Student: The target is a nucleotidyltransferase substrate binding protein of the HI0074 family, from Bacteria, and the binder is a nanobody, with residues numbered sequentially along each chain.

Target sequence: MIDPIPRWAYRFDNYHRALILLEEAINLDRPLSQLEKEGLIQRFEYTMELAWKTLKDYLESEGLVLEPITPRTIIRSAFEARIIHQGDTWQQALDARNRMAHTYNLATFERVLTEIRDHYFTAFKELDEFLAPRRLEIDPP

Starting nanobody, the first template: EVQLVESGGGLVQTGDSLRLSCAASGSLFDVLEEAWFRQAPGKQRELVARVVSENWFDYADFAKVRFTISRDTAKQTVYLQMSSLRPEDTAVYYCAVLVNYRSYWGQGTQVTVSS

The predicted pose of the binder on its target:
Amino acid sequence: MIDPIPRWAYRFDNYHRALILLEEAINLDRPLSQLEKEGLIQRFEYTMELAWKTLKDYLESEGLVLEPITPRTIIRSAFEARIIHQGDTWQQALDARNRMAHTYNLATFERVLTEIRDHYFTAFKELDEFLAPRRLEIDPP
Amino acid sequence: EVQLVESGGGLVQTGDSLRLSCAASGSLFDVLEEAWFRQAPGKQRELVARVVSENWFDYADFAKVRFTISRDTAKQTVYLQMSSLRPEDTAVYYCAVLVNYRSYWGQGTQVTVSS
Repeated sequence: MIDPIPRWAYRFDNYHRALILLEEAINLDRPLSQLEKEGLIQRFEYTMELAWKTLKDYLESEGLVLEPITPRTIIRSAFEARIIHQGDTWQQALDARNRMAHTYNLATFERVLTEIRDHYFTAFKELDEFLAPRRLEIDPP
Repeated sequence: EVQLVESGGGLVQTGDSLRLSCAASGSLFDVLEEAWFRQAPGKQRELVARVVSENWFDYADFAKVRFTISRDTAKQTVYLQMSSLRPEDTAVYYCAVLVNYRSYWGQGTQVTVSS
């Protein structure tokens, strides 16, 4: 019968699309308005959410038992499995996401924008580059 | 219903250049990325290059210097420019496209590099 593609492949396609949108915001060739900066942060948070959920689904598809299921434990498992390589950068990205959820502070806001551009986006691209060839090899049902 | 057709392969000598083309025979919507893969006899298929946006390219280590992926969105065509070809580049080359939860693959084009 027709088998659906693996869950991680569906999740990856959403991650990949989210990452393209984040790239567009990062690469705007002009100064960002405050509303656009807030939008960039929202795209970062959404991309981060999809990243760890895609990793969860991928690791499960590879036969790993994951316990407990939290963003940090999933990222640690992905690092141990050599799917991602910059463990500190990923943990800092989680910390940044958590800070933005709880604190309004203009200096913190601007610092996170810089960190996304300089460090976190590159880490997200590395994950995409790991998964994309594997995703392309999957035939649709 | 979309079909991908590769062309431009053939027999060449070490040091030569080739340009591979991949054309879509139907309308593609919401293309997320285009890629080239290759498969040498007895080996697993491997990524050569992919393009996601005008500023986002991903190349295998062996391809970073010698190969360039590009696309013409208006023609729905993806290219692979290969230069300084070596016998190790002998393989069937496939194009692939990722579109909204589905990948499409061409039939492949043979590239043979003689010493």

Everything we discuss is computed, not measured: a structure prediction model supplies the structures, and each effect comes from comparing how it rates the interfaces. The first variant carries one change in CDR3, Arg102Ile. How would you rate it as a modification to the binder's binding?

Tutor: Harmful, most likely, and by a large margin. In the template, Arg102 packs against the target's Pro140, near the end of the target chain. With Ile there, the model finds no placement it trusts, so there are no new contacts to compare. Ile is shorter than Arg and has no charge, which may matter, but one packing contact doesn't explain so large a predicted loss. Arg102 stays.

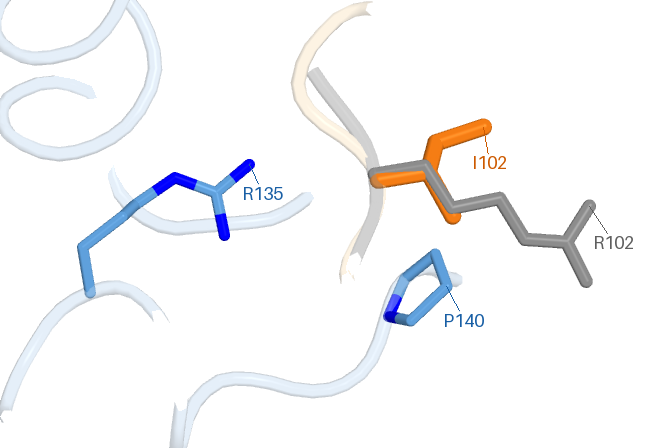
Arg102Ile modelled on the earlier design's pose, with the old side chain in gray, the new one in orange and the target's Arg135 and Pro140 in blue. Dashes in these pictures mark polar contacts in a single prediction; the text counts only contacts that most of the models share.

Student: Next is Ser53Thr, in CDR2. In which direction does it shift affinity for the target?

Tutor: Downward; affinity likely drops, and steeply. Ser53 hydrogen-bonds to the target's Glu23. Thr also carries a hydroxyl, so it could in principle do the same job, yet the predicted complex loses its definition. The extra methyl group may be hard to fit here, though that is only an inference. The template keeps Ser53.

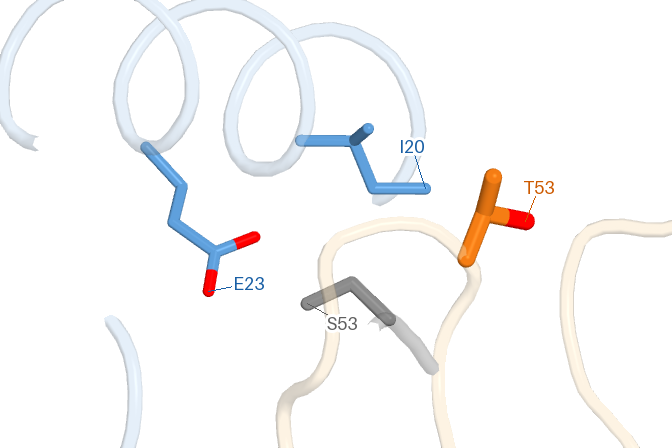
Ser53Thr modelled on the earlier design's pose, with the target's Ile20 and Glu23.

Student: Now two changes together: Leu32Phe in CDR1 and Asn100Tyr in CDR3. True or false: this variant binds the target less tightly than the template does?

Tutor: True by prediction; it binds much less tightly. Leu32 packs on the target's His16 and also bonds to it through its own backbone, while Asn100 hydrogen-bonds to the target's Arg17. Both replacements are larger and aromatic, so crowding is a possible reason. Since the model gives no dependable pose and the changes arrive as a pair, we can't say which one does the damage. Neither is carried forward.

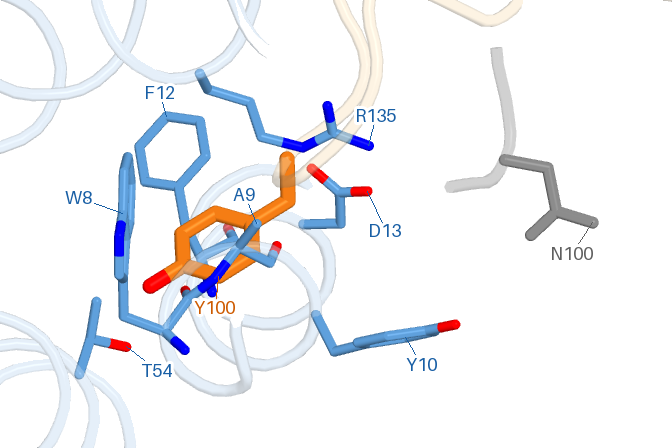
Asn100Tyr modelled on the earlier design's pose, with the target's Trp8, Ala9, Tyr10, Phe12, Asp13, Thr54 and Arg135.

Student: Another pair: Val52Gly in CDR2 with Leu98Tyr in CDR3. Is binding better after these changes, or not?

Tutor: Not. It's predicted to be much worse. Val52 packs on the target's His16 and Ile20, and Leu98 packs on Arg135 and Leu136. Gly has no side chain to offer His16 and Ile20, so losing that oily contact probably hurts. Tyr98 is bulkier and more polar than Leu and may add to the trouble, but the pair doesn't separate the two effects. The template is unchanged.

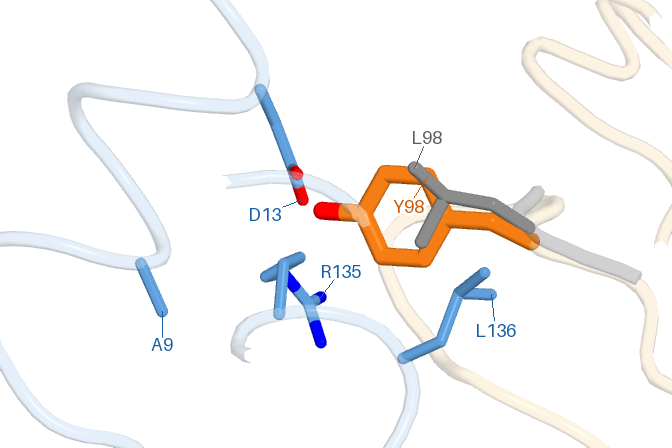
Leu98Tyr modelled on the earlier design's pose, with the target's Ala9, Asp13, Arg135 and Leu136.

Student: Then a small change in CDR3, Tyr101Phe, which removes only a hydroxyl. Is binding to the target preserved, improved or reduced?

Tutor: Reduced, and heavily, according to the model. Tyr101 looks busy in the template: it packs on the target's Tyr10 and Asp13, hydrogen-bonds to Asn14, and uses its backbone to bond to Asp13 and Arg135. Phe can't make a side-chain hydrogen bond, but it keeps the aromatic ring, so the contacts alone don't account for such a collapse. Tyr101 remains for now.

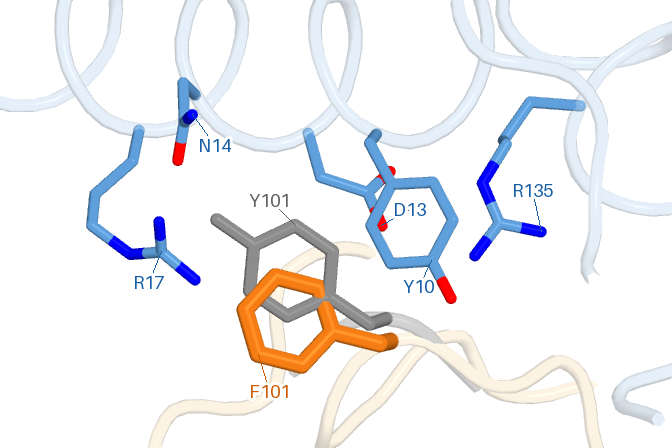
Tyr101Phe modelled on the earlier design's pose, with the target's Tyr10, Asp13, Asn14, Arg17 and Arg135.

Student: Asn100 comes up again, this time alone, as Asn100Asp. Could you give me your best estimate of whether that strengthens, weakens or preserves binding?

Tutor: Weakens, by this estimate, and strongly. It is a surprise on charge alone: Asn100 hydrogen-bonds to the target's Arg17, and an acidic Asp ought to suit a positive partner. Still, no convincing complex comes out of the prediction, and the contacts don't tell us why. Asn100 is kept.

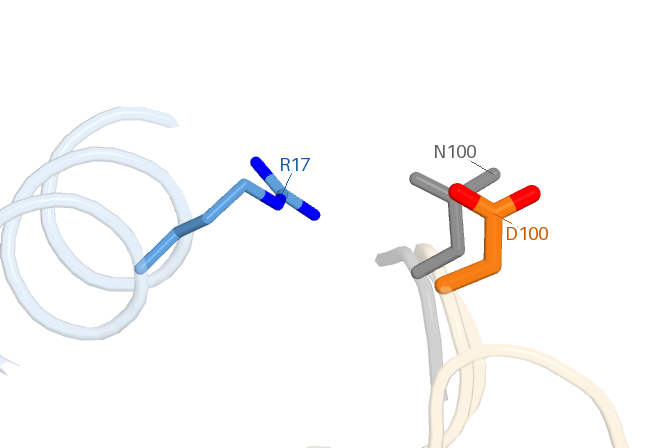
Asn100Asp modelled on the earlier design's pose, with the target's Arg17.

Student: Back to position 101 with a much more drastic change, Tyr101Gly. How do you rate it as a modification to the binder's binding?

Tutor: Beneficial, most likely, so Gly101 joins the template. Yet the contact list shrinks. The packing on the target's Tyr10 and Asp13 disappears, as do the bonds to Asn14 and Arg135, leaving one backbone hydrogen bond to Asp13. The contacts don't explain the gain. What we can say is that the predicted interface doesn't depend on Tyr's ring or hydroxyl, so the failure of Phe here can't be put down simply to a missing hydroxyl.

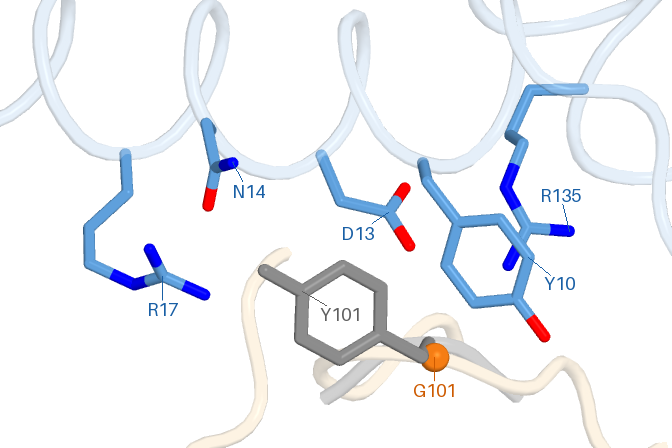
Tyr101Gly, with the target's Tyr10, Asp13, Asn14, Arg17 and Arg135.

Student: With Gly101 in place, the next variant pairs Leu98Phe with Ser103Gly, both in CDR3. Which way does affinity shift?

Tutor: Downward; affinity likely drops a great deal. Leu98 packs on the target's Arg135 and Leu136. Ser103 also touches Leu136, and its side chain hydrogen-bonds to that residue's backbone. Gly has no side chain with which to make that bond, which is a plausible part of the loss. Phe98 is larger than Leu and may contribute too, but the two can't be told apart here. Both changes are dropped.

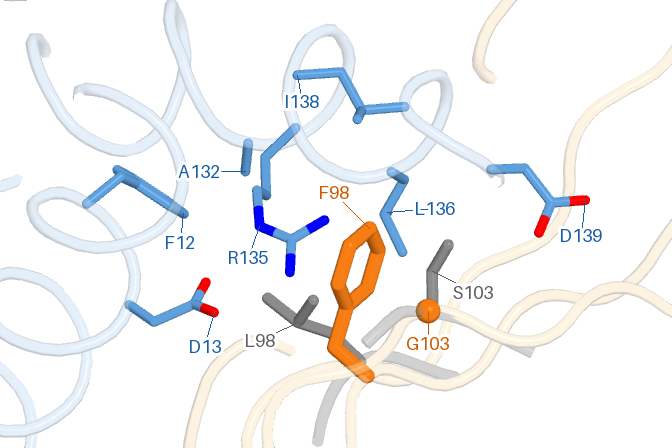
Leu98Phe and Ser103Gly modelled on the earlier design's pose, with the target's Phe12, Asp13, Ala132, Arg135, Leu136, Ile138 and Asp139.

Student: Now position 98 is changed alone, Leu98Trp. True or false: this variant binds less tightly than the template?

Tutor: True, it is predicted to bind far less tightly. This time nothing else changes, so the effect belongs to position 98. Trp is oily enough for the target's Leu136 and the flat side of an Arg, but it is much bigger than Leu. The likely problem is size, though with no trustworthy pose that stays an inference. Leu98 holds its place.

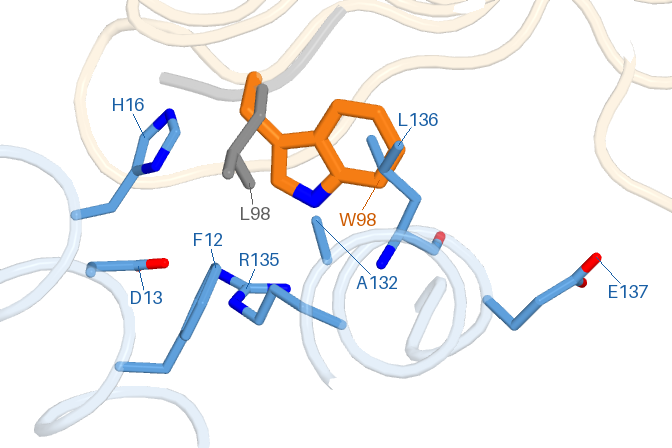
Leu98Trp modelled on the earlier design's pose, with the target's Phe12, Asp13, His16, Ala132, Arg135, Leu136 and Glu137.

Student: What about something closer to Leu in size but polar, Leu98Gln? Is binding better after it, or not?

Tutor: Not. It's much worse, as modelled. Gln is similar in length to Leu, but its amide is polar, a poor match for the oily side chain of the target's Leu136. So position 98 seems to be limited in two ways: Trp suggests a limit on bulk, and Gln suggests a need for an oily side chain. Leu98 stays in the template.

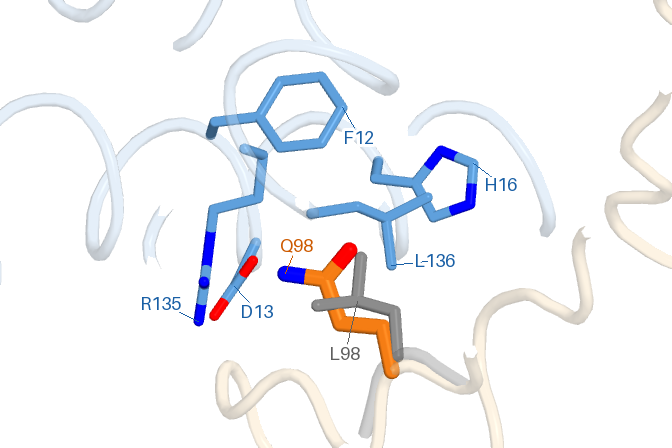
Leu98Gln modelled on the earlier design's pose, with the target's Phe12, Asp13, His16, Arg135 and Leu136.

Student: Position 100 returns with a longer acid, Asn100Glu. Is binding preserved, improved or reduced?

Tutor: Preserved, on the model's estimate. The hydrogen bond from Asn100 to the target's Arg17 becomes a salt bridge from Glu100 to the same residue. That sounds like an upgrade, but no net gain is predicted. Glu is one carbon longer than Asp, which might be why it is tolerated when Asp is not. The comparison isn't clean, though, because Asp was tried while Tyr101 was still present. The template keeps Asn100.

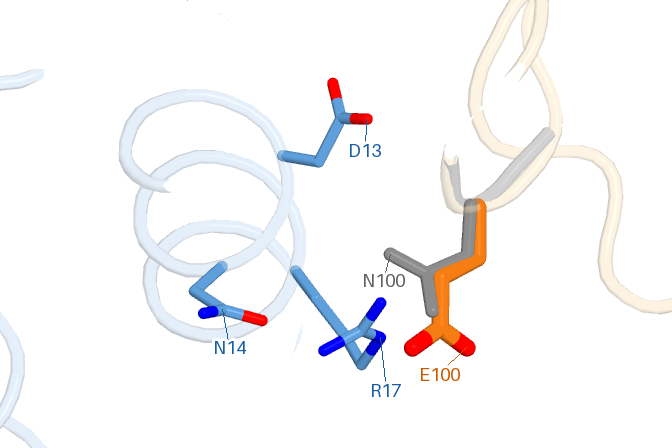
Asn100Glu, with the target's Asp13, Asn14 and Arg17.

Student: Two changes in CDR2 next: Arg50Gly and Phe57Tyr. What is your best estimate: does the pair strengthen, weaken or preserve binding?

Tutor: Weakens, by this estimate, and severely. Arg50 forms a salt bridge with the target's Asp128 and packs on Ala132, whereas Phe57 makes only slight contact with Glu129. Gly can offer neither the charge nor the packing, so Arg50Gly is the likelier culprit, but Phe57Tyr isn't tested alone and can't be cleared. Both positions stay as they were.

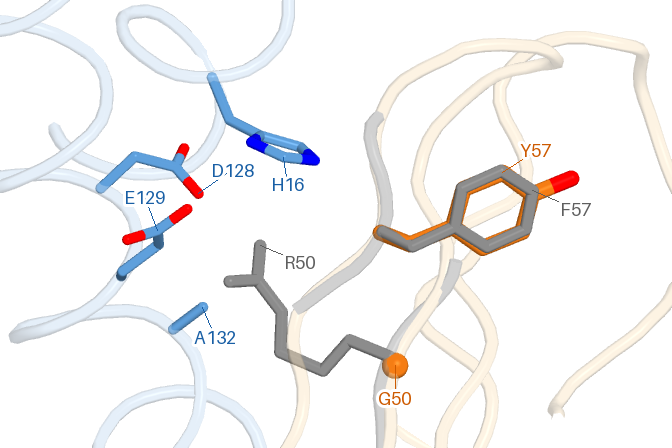
Arg50Gly and Phe57Tyr modelled on the earlier design's pose, with the target's His16, Asp128, Glu129 and Ala132.

Student: CDR2 again, with Ser53Asn and Asp58Thr together. How do you rate them as a modification to binding?

Tutor: Beneficial, most likely, and both enter the template. Asn53 keeps the hydrogen bond to the target's Glu23. Asp58 sits beside Glu129, acid against acid; Thr58 still packs there and hydrogen-bonds to it instead. Removing that repulsion is a reasonable explanation, but the pair shares the credit. Contacts shift elsewhere as well: the binder's Asp30 gains a salt bridge with the target's Arg17, and Trp56 now packs on His16, while Glu33 loses its hydrogen bond to His16 and Leu98 its packing on Leu136.

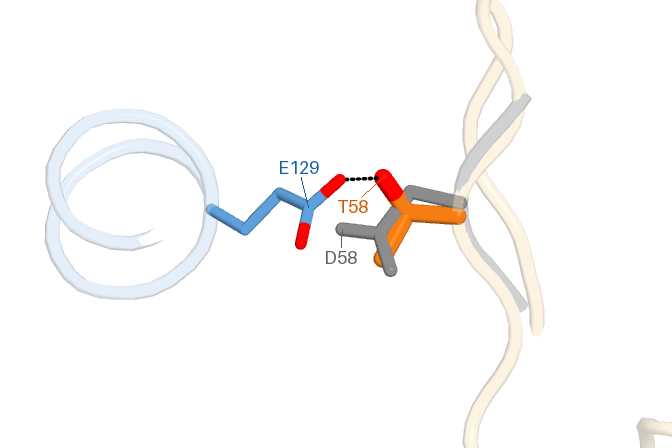
Asp58Thr, with the target's Glu129.

Student: Glu33 in CDR1 is then replaced by an aromatic, Glu33Phe. In which direction does affinity shift?

Tutor: Upward; affinity likely rises, so Phe33 is carried forward. Glu33 lies near the target's Asp128, another pairing of like charges. Phe33 instead packs on Phe12, His16, Ala132 and Leu136, and the binder's Ala96 now touches Leu136 too. Swapping an unfavorable charge for an oily ring in a largely oily pocket probably explains the gain, and here a single change is responsible.

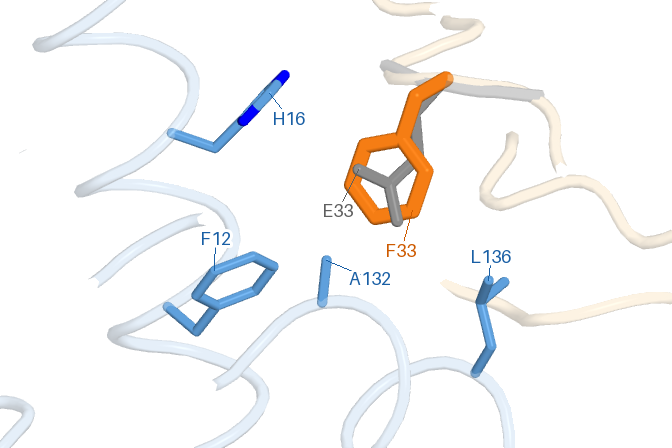
Glu33Phe, with the target's Phe12, His16, Ala132 and Leu136.

Student: Does that position need a ring? The next variant has Phe33Met, along with Thr58Asp, which restores the original acid at 58. True or false: it binds less tightly than the template?

Tutor: False; binding is predicted to be roughly equal. Met33 packs on the same four target residues as Phe33, so an oily side chain without a ring seems able to fill the role. Asp58 is again close to the target's Glu129, and Trp56 loses its contact with Ile20 and its hydrogen bond to Glu129, yet no clear penalty appears. That makes the benefit of Thr58 less certain, although one change could be masking the other. The template keeps Phe33 and Thr58.

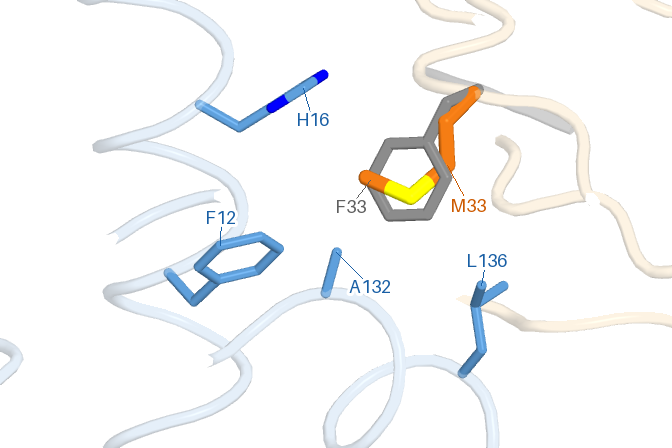
Phe33Met, with the target's Phe12, His16, Ala132 and Leu136.

Student: Still in CDR2, Asn55Ser. Is binding better after it, or not?

Tutor: Not better; unchanged, as far as the prediction shows. Asn55 lies at the edge, lightly touching the target's Glu23 and Asn27. Ser55 picks up a hydrogen bond to Glu23, but Asn53 already bonds to that residue, so the addition may be largely redundant. Asn55 stays.

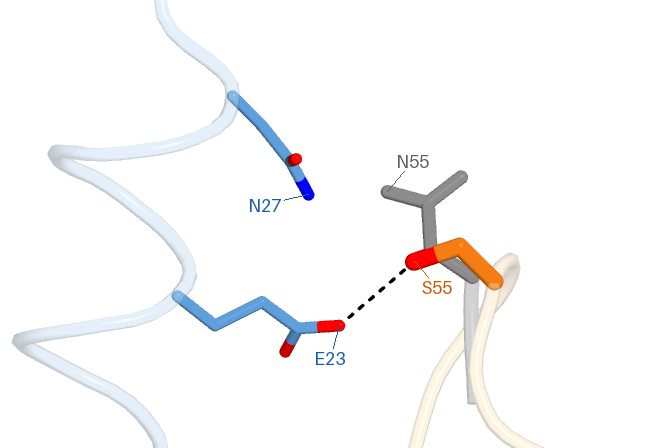
Asn55Ser, with the target's Glu23 and Asn27.

Student: And Val97Leu in CDR3: is binding preserved, improved or reduced?

Tutor: Preserved, most likely. Val97 makes only a glancing contact with the target's Leu136, and so does Leu97. Both are oily, and the extra carbon brings no new contact, which fits the flat result. Val97 remains.

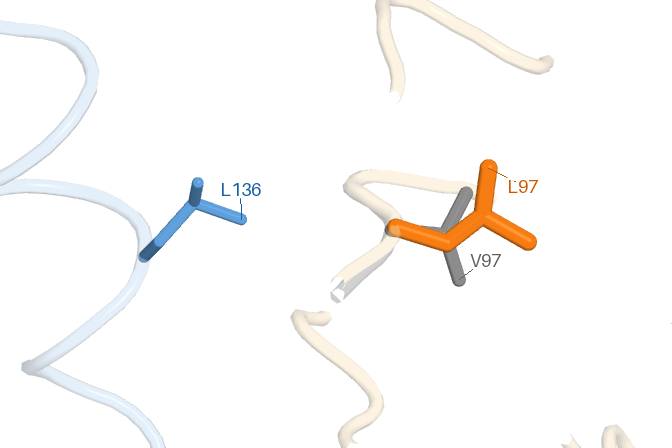
Val97Leu, with the target's Leu136.

Student: No other variant follows. Which design is the overall best, then?

Tutor: The template as it now stands, with four changes from the start: Glu33Phe, Ser53Asn, Asp58Thr and Tyr101Gly. Its binding is predicted to be far better than the starting nanobody's, and the model is confident of the interface. Whether it really binds is unknown.

Final sequence: EVQLVESGGGLVQTGDSLRLSCAASGSLFDVLFEAWFRQAPGKQRELVARVVNENWFTYADFAKVRFTISRDTAKQTVYLQMSSLRPEDTAVYYCAVLVNGRSYWGQGTQVTVSS

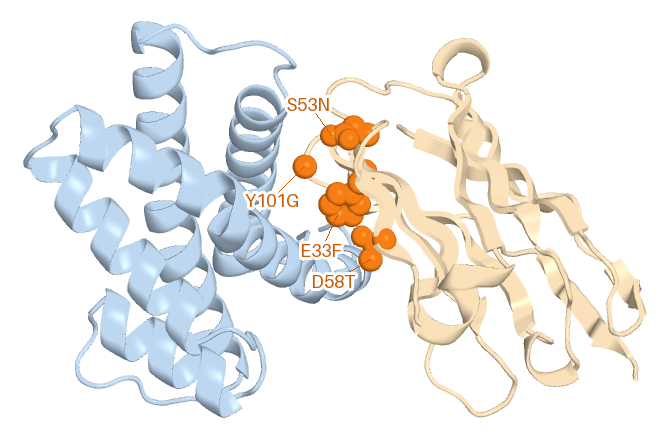
The whole final complex, with the target in pale blue, the binder in pale orange and the side chains that differ from the start as orange spheres.

Student: So what does this target want from a binder?

Tutor: The predictions favor an oily side chain at 33, facing Phe12, His16, Ala132 and Leu136 of the target; Phe has the clearest support, and Met looks workable. At 98 they favor Leu: Trp and Gln each fail alone, while Tyr and Phe fail only in pairs.

The target's surface is also rich in acids. Arg50 pairs with Asp128 and Arg45 with Glu137, so positive charge is worth keeping there, though Arg50 is tested only in a pair and Arg45 not at all. Binder acids near Asp128 or Glu129 look like a poor choice. The case is good at 33 but weaker at 58, where restoring Asp alongside Met33 costs nothing clear. At 53, a small polar side chain that reaches Glu23 suits: Asn does well alongside Thr58, and Thr does badly alone.

Near Arg17, position 100 accepts Asn or Glu, but not Asp in the background where it was tried. At 101, Gly is favored over Tyr, and Phe fares badly, for reasons the contacts leave open. Arg102 is best left alone, and Ser103 probably is too, since its side chain bonds to the backbone of Leu136. Trp56, with its broad contacts, also seems worth keeping, though no variant tests it. Changes at 55 and 97, on the fringe, appear to matter little.